The target is a DUF1579 domain-containing protein from Sphingomonadales. The site in question spans several strands and their neighbouring loops, and the 71-residue minibinder meets it with two helices and the loop between them. All structures and binding outcomes here are computed, not measured.

Target sequence: MPLPNMSGVRDFDFLHGKWRVTHHTLKGRLVGATQWEVAEGIDIVRPAFRGWGNSGRFMRLIDGEPYEGMPIRLYNPRDARWRIYWLDTLDQRMEPPLVGGFKDGKGLFYGEDQLRGKAIKTRFTWSKITSNTARWDQSFSDDSGKNWELNSVMDFRRDNSLPDNPVFPLPA

Starting binder, our first baseline: MTERERLERRRDELRNNLRVAHIQLEDVKNGPPKGDPQFASGPLGLAKMARIRRDIVSLKRQLAEVEAALA

Co-folded model of the target and the binder:
Amino acid sequence: MPLPNMSGVRDFDFLHGKWRVTHHTLKGRLVGATQWEVAEGIDIVRPAFRGWGNSGRFMRLIDGEPYEGMPIRLYNPRDARWRIYWLDTLDQRMEPPLVGGFKDGKGLFYGEDQLRGKAIKTRFTWSKITSNTARWDQSFSDDSGKNWELNSVMDFRRDNSLPDNPVFPLPA
Amino acid sequence: MTERERLERRRDELRNNLRVAHIQLEDVKNGPPKGDPQFASGPLGLAKMARIRRDIVSLKRQLAEVEAALA
């Protein structure tokens, strides 16, 4: 029986800790939107699963209302790939994850979803990774990956002065 | 670029933004896909609909001004 491949298990270590996030969002998805919005948020990312994963608490206001997103990222040594889940407290279901990994300091993850009753492909990228920065972005495709529409960008800036368990209103 | 060409581009942009805003409003009302925070129900969904409705009013006013200038 071959040993598990643990070569990628530390690939998300850069993301552990406390972050200020500038979040750019396209105002409409796969409809030819050209306007973007920007908001500030906070993300607290902790190791979990005995070091084989992590969880995030991304917090921002959306149209003046508190929002919290909870990504869970898990490493699978059987295929040496990461799976990124988004848990939805209102839907009470775990959607299929985006699957991928890192190469040359950049992350690339793919998933499947539906929008307005039609199948779409989803893509996350991680880039611009340093000890104190990172960028995440999301793109959708409705043509099986031929064309991609960027619709969300998060620019992370580490801030170790943030509280471990922030609450709304978020610290300035 | 001529003034008319600039106004025509702005008209087209405003028309597209208005069309998109109506699609966004219907997306929030109908709730698809479930679990997407852009379509969240409750206070978040209500706030988003209110903002989108204000955007539609503003876009309609701006479009009328540009269309009058092109007439």

## Mutant 1: D27N

D27, on the binder's first helix, forms a salt bridge with the target's R116. Changing it to asparagine is predicted to weaken binding. N27 only grazes R116 and the binder shifts, probably because a neutral amide holds arginine less well than a carboxylate does.

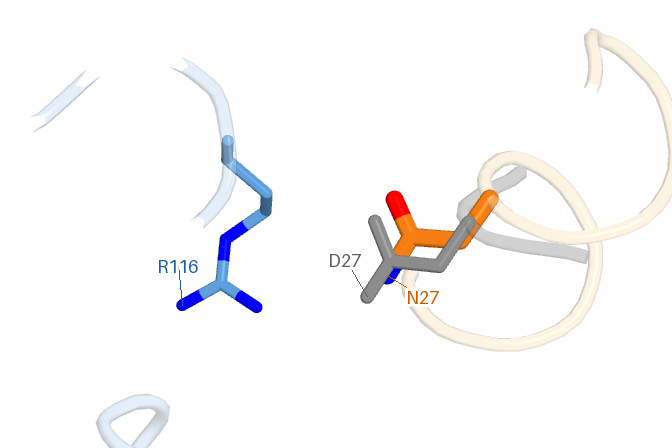
D27N beside target R116, with the old side chain in gray, the new one in orange and target residues in blue. Only one of the repeated predictions is pictured each time, with dashes for its possible hydrogen bonds; some don't hold up in repeat predictions, and the text doesn't count them.

## Mutant 2: Q24R

Q24, also on the first helix, rests against the target's K27 and G28. Arginine leaves predicted binding about the same, so the baseline stands. R24 keeps that packing, and placing a positive charge near K27 apparently costs little overall.

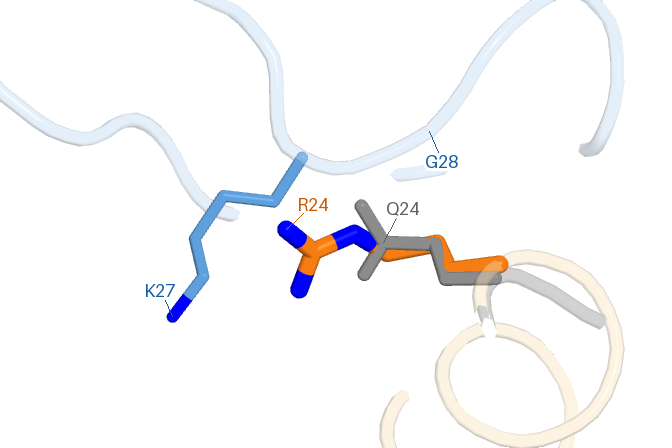
Q24R with target K27 and G28.

## Mutant 3: K34F and D55N

The binder's loop residue K34 just brushes target E95, while D55, on the second helix, pairs with target K27. Together, the mutations are predicted to weaken binding. No reliable placement emerges for this mutant. Losing the D55 salt bridge is a plausible cause, but the phenylalanine could also contribute.

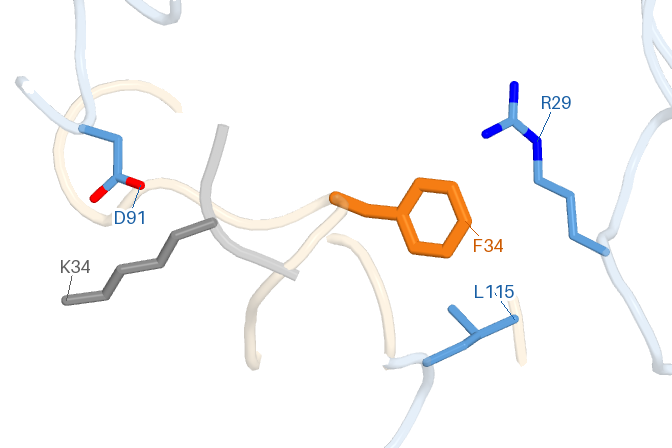
K34F, laid onto the baseline's pose, with target R29, D91 and L115.

## Mutant 4: Q24E and P32G

Binder Q24 lies against target K27 and G28, and P32, in the binder's loop, has no lasting contact. This pair is predicted to strengthen binding and becomes the baseline.

E24 packs as glutamine did, and G32 still has no steady partner. Elsewhere, binder K34 gains a salt bridge to target E95 and contact with D91, and binder F39 meets target L90. Glutamate may suit the nearby lysine, or glycine may let the loop settle, but neither mutation is tested alone.

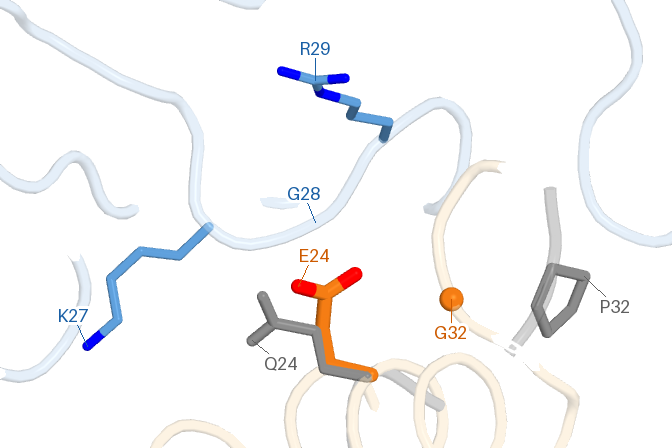
Q24E and P32G with target K27, G28 and R29.

## Mutant 5: G35W

G35, in the binder's loop, has no side chain and no consistent contact. Tryptophan here is predicted to strengthen binding, and it joins Q24E and P32G in the baseline.

W35 lies against the target's W86, L98 and T122. Binder P33 also gains packing with target D113 and F140, and binder D36 forms a salt bridge with target R29. The large ring probably helps by covering a largely nonpolar patch and seating the surrounding loop.

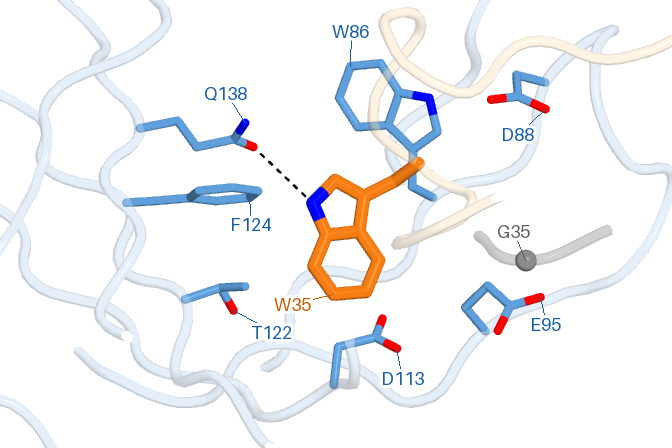
G35W, with the old binder laid onto the new pose, among target residues including W86, T122 and F124.

## Mutant 6: N17E and W35N

N17, on the first helix, touches target Q35, while binder W35 covers target W86, L98 and T122. Predicted binding is essentially unchanged, and neither mutation is kept.

N35 retains only the W86 contact, but E17 adds a hydrogen bond to Q35, and binder K34 gains a backbone hydrogen bond with target D113. These gains may offset the lost packing, so tryptophan is not the only workable choice.

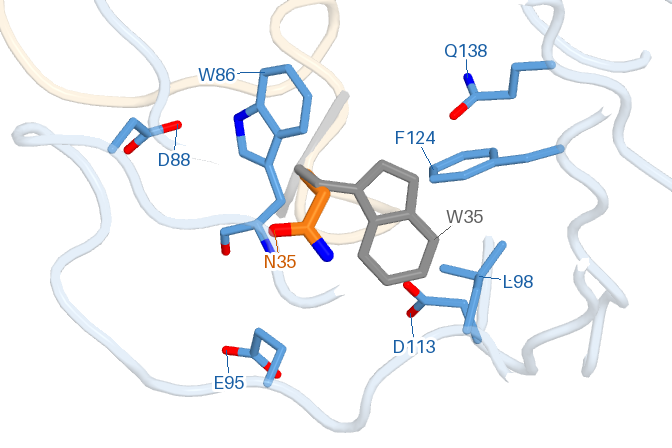
W35N among target residues including W86, L98 and D113.

## Mutant 7: D36P

The binder's loop residue D36 makes a salt bridge with target R29 and a hydrogen bond with target Q138. Proline is predicted to weaken binding. P36 finds no steady partner, and binder Q38 and F39 also let go of R29. Proline cannot replace the carboxylate's bonds, and its rigid ring may reshape the loop.

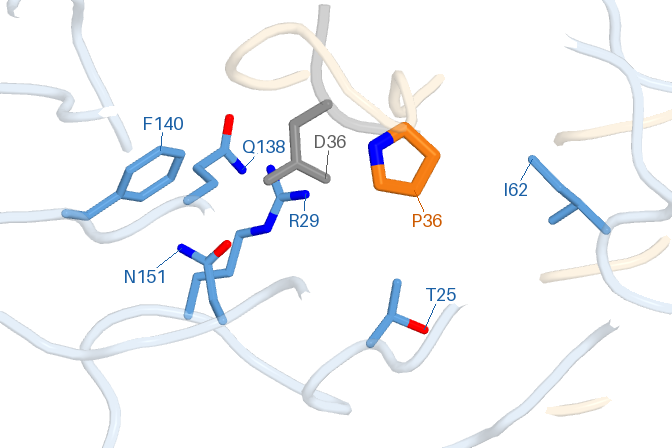
D36P with nearby target residues, including R29 and Q138.

## Mutant 8: R19F and G31W

R19, on the first helix, donates a hydrogen bond to the backbone of target V31, and the binder's loop residue G31 skims target L115. The double mutation is predicted to weaken binding sharply, and the binder can no longer be placed with confidence. Phenylalanine cannot donate that bond, and tryptophan may crowd the loop, so either could be responsible.

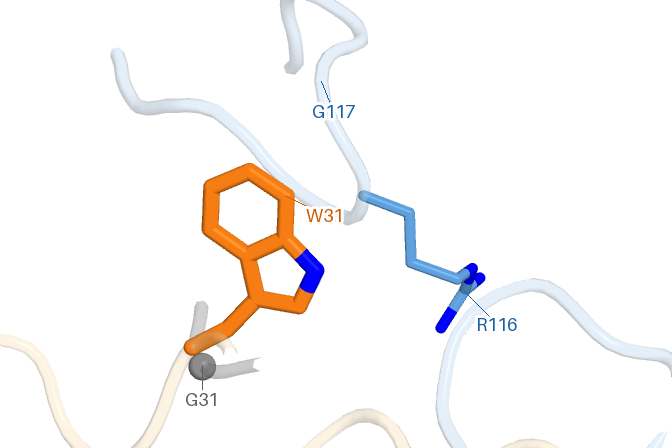
G31W with target R116 and G117.

## Mutant 9: P33E and L44N

Binder P33, in the loop, sits against target D113 and F140. L44, on the second helix, nestles among target I62, E65, Y67 and L90. Replacing both is predicted to weaken binding greatly.

E33 pairs with target R29, while N44 touches L90 and hydrogen-bonds to the backbone of target P66. The binder shifts, its D36 losing R29 and its W35 losing target W86. The new polar contacts seem a poor trade for the old packing.

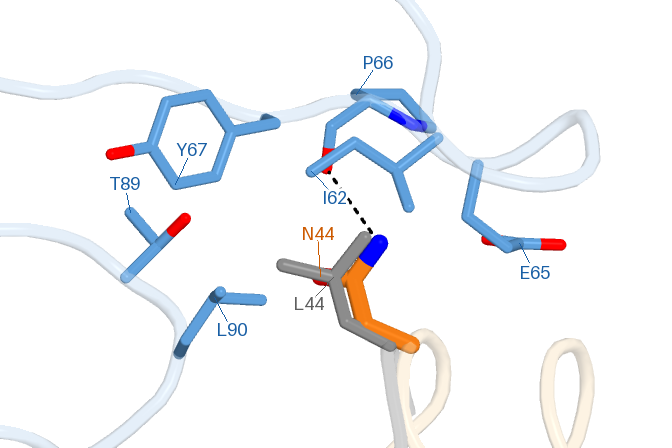
L44N among target residues including I62, P66, Y67 and L90.

## Mutant 10: E24D and L44D

Binder E24 leans on target K27, and binder L44 occupies the patch around target I62, Y67 and L90. Aspartate at both positions is predicted to weaken binding by a wide margin. Neither makes more than glancing contact. D24 may be too short, while D44 brings a charge to a mostly nonpolar patch beside the target's acidic E65.

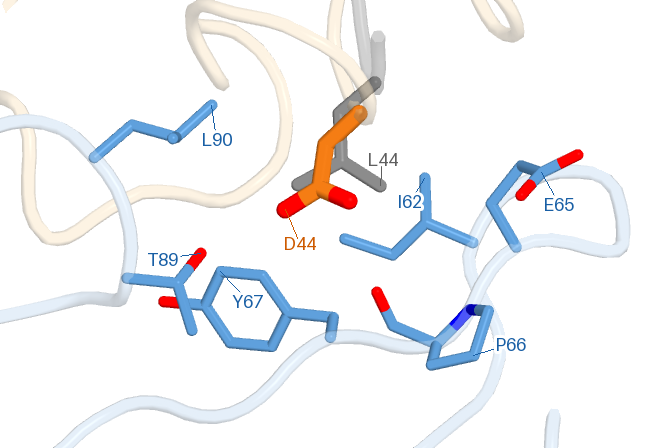
L44D among target residues including I62, E65, Y67 and L90.

## Mutant 11: D27E

This mutation lengthens binder D27, the salt-bridge partner of target R116, by one carbon. It is predicted to weaken binding severely.

E27 keeps the bridge and even packs against R116. However, binder E24, D36 and F39 lose contacts with target K27, Q138 and R29, respectively. The extra length may disturb the wider fit, though the contacts do not fully explain so large a drop.

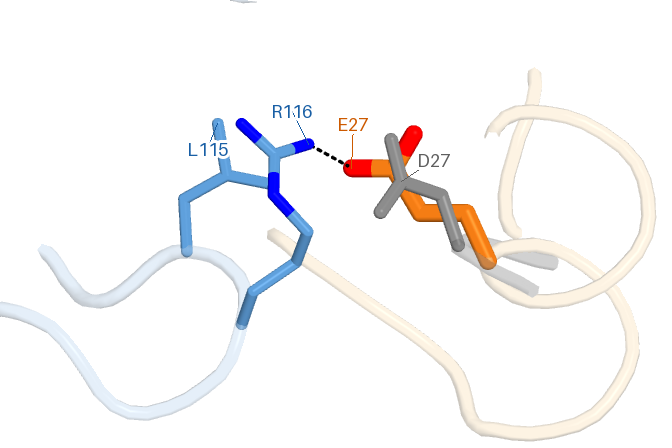
D27E with target L115 and R116.

## Mutant 12: A40E and A47F

A40, in the binder's loop, touches target L90, and A47, on the second helix, scarcely reaches target D63 and E65. These mutations are predicted to weaken binding substantially. F47 settles against E65, while E40 trades its L90 contact for a place near target D88. Repulsion between E40 and D88 is a likely factor, although the bulkier F47 may share the blame.

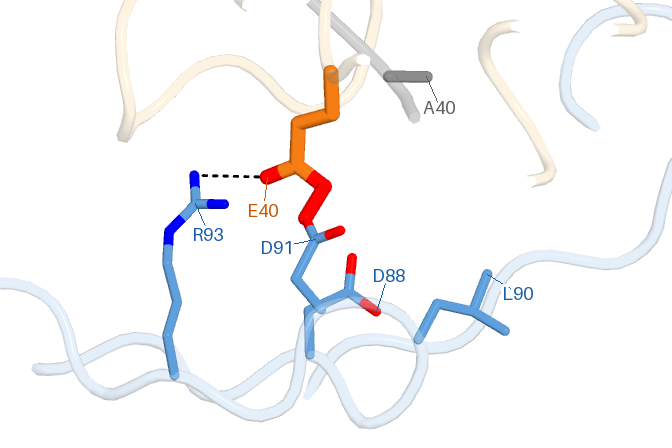
A40E with target D88, L90, D91 and R93.

## Mutant 13: L44I

Binder L44 contacts target I62, E65, Y67 and L90. Isoleucine makes little difference to predicted binding, so leucine stays. I44 reaches the same residues, suggesting that this patch accepts either branching pattern in a hydrophobic side chain of this size.

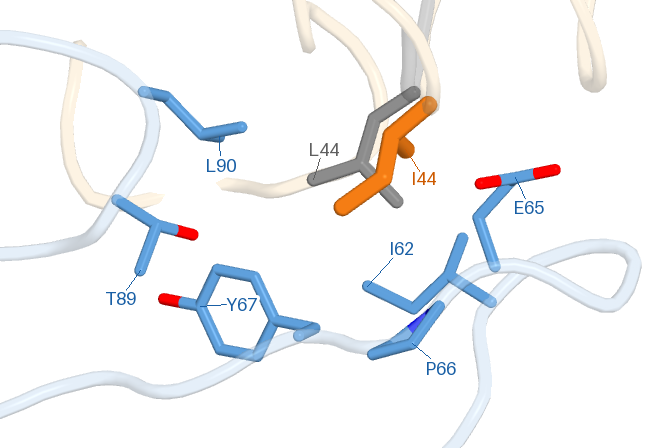
L44I among target residues including I62, E65, Y67 and L90.

## Mutant 14: R19Q and L44M

Binder R19 bonds to the backbone of target V31, and binder L44 sits among target I62, E65, Y67 and L90. The combination is predicted to weaken binding. Q19 loses the bond, perhaps for lack of reach, and M44 keeps its neighbours except L90. Either loss could account for the result.

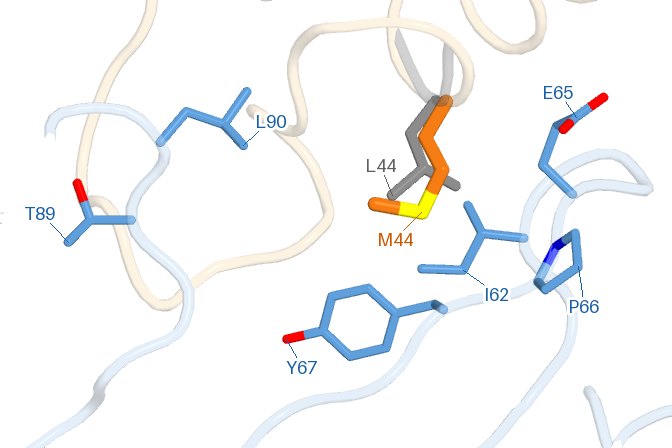
L44M among target residues including I62, Y67 and L90.

## Mutant 15: E24L and Q38R

Binder E24 rests on target K27, and Q38, in the binder's loop, rests on target R29. This mutant is predicted to weaken binding markedly.

L24 touches target G28 instead, and R38 has no stable contact. The binder moves, pulling its P33 off target D113 and F140 and its W35 off target W86. Repulsion between R38 and R29 could drive this, but the leucine's part cannot be separated.

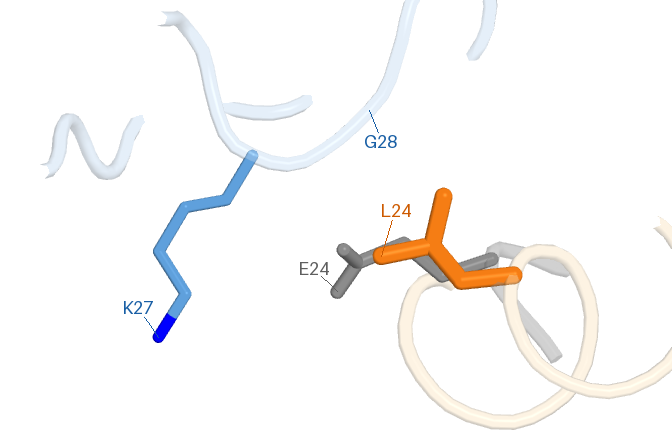
E24L with target K27 and G28.

## Mutant 16: K48F

K48, on the second helix, forms a salt bridge with target D63. Phenylalanine is predicted to weaken binding greatly. The ring lies against target I62 and D63, but the binder shifts and its P33 and W35 lose packing. The charge pair probably helps hold the orientation on which the loop depends.

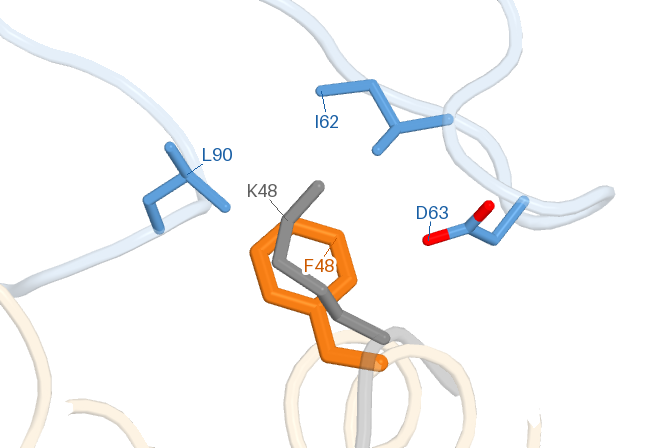
K48F with target I62, D63 and L90.

## What this target wants

The best design is mutant 5, carrying Q24E, P32G and G35W. It is predicted to bind far better than the starting binder, and its interface is modelled with confidence.

Final sequence: MTERERLERRRDELRNNLRVAHIELEDVKNGGPKWDPQFASGPLGLAKMARIRRDIVSLKRQLAEVEAALA

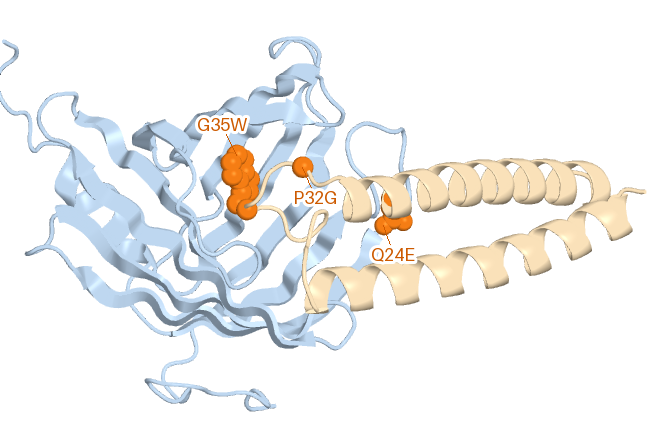
The final complex, with the target in pale blue, the binder in pale orange and side chains that differ from the start as orange spheres.

On the binder's helices, the predictions favor well-placed charges: aspartate at 27 for target R116, and lysine at 48 for target D63. Position 44 suits leucine or isoleucine against target I62, Y67 and L90. Binder R19, E24 and D55 also look worth keeping, though that evidence comes from paired mutations.

In the binder's loop, they favor tryptophan over glycine at 35, against target W86, L98 and T122, although asparagine paired with N17E does about as well. Position 36 suits aspartate, which engages target R29 and Q138. Paired mutations more tentatively support the binder's G32, P33, Q38 and A40.

The changes to avoid are neutralizing or lengthening binder D27, putting proline at 36 and trading the lysine at 48 for phenylalanine. Polar residues at 44, and like charges beside target R29 or D88, are probably poor choices too.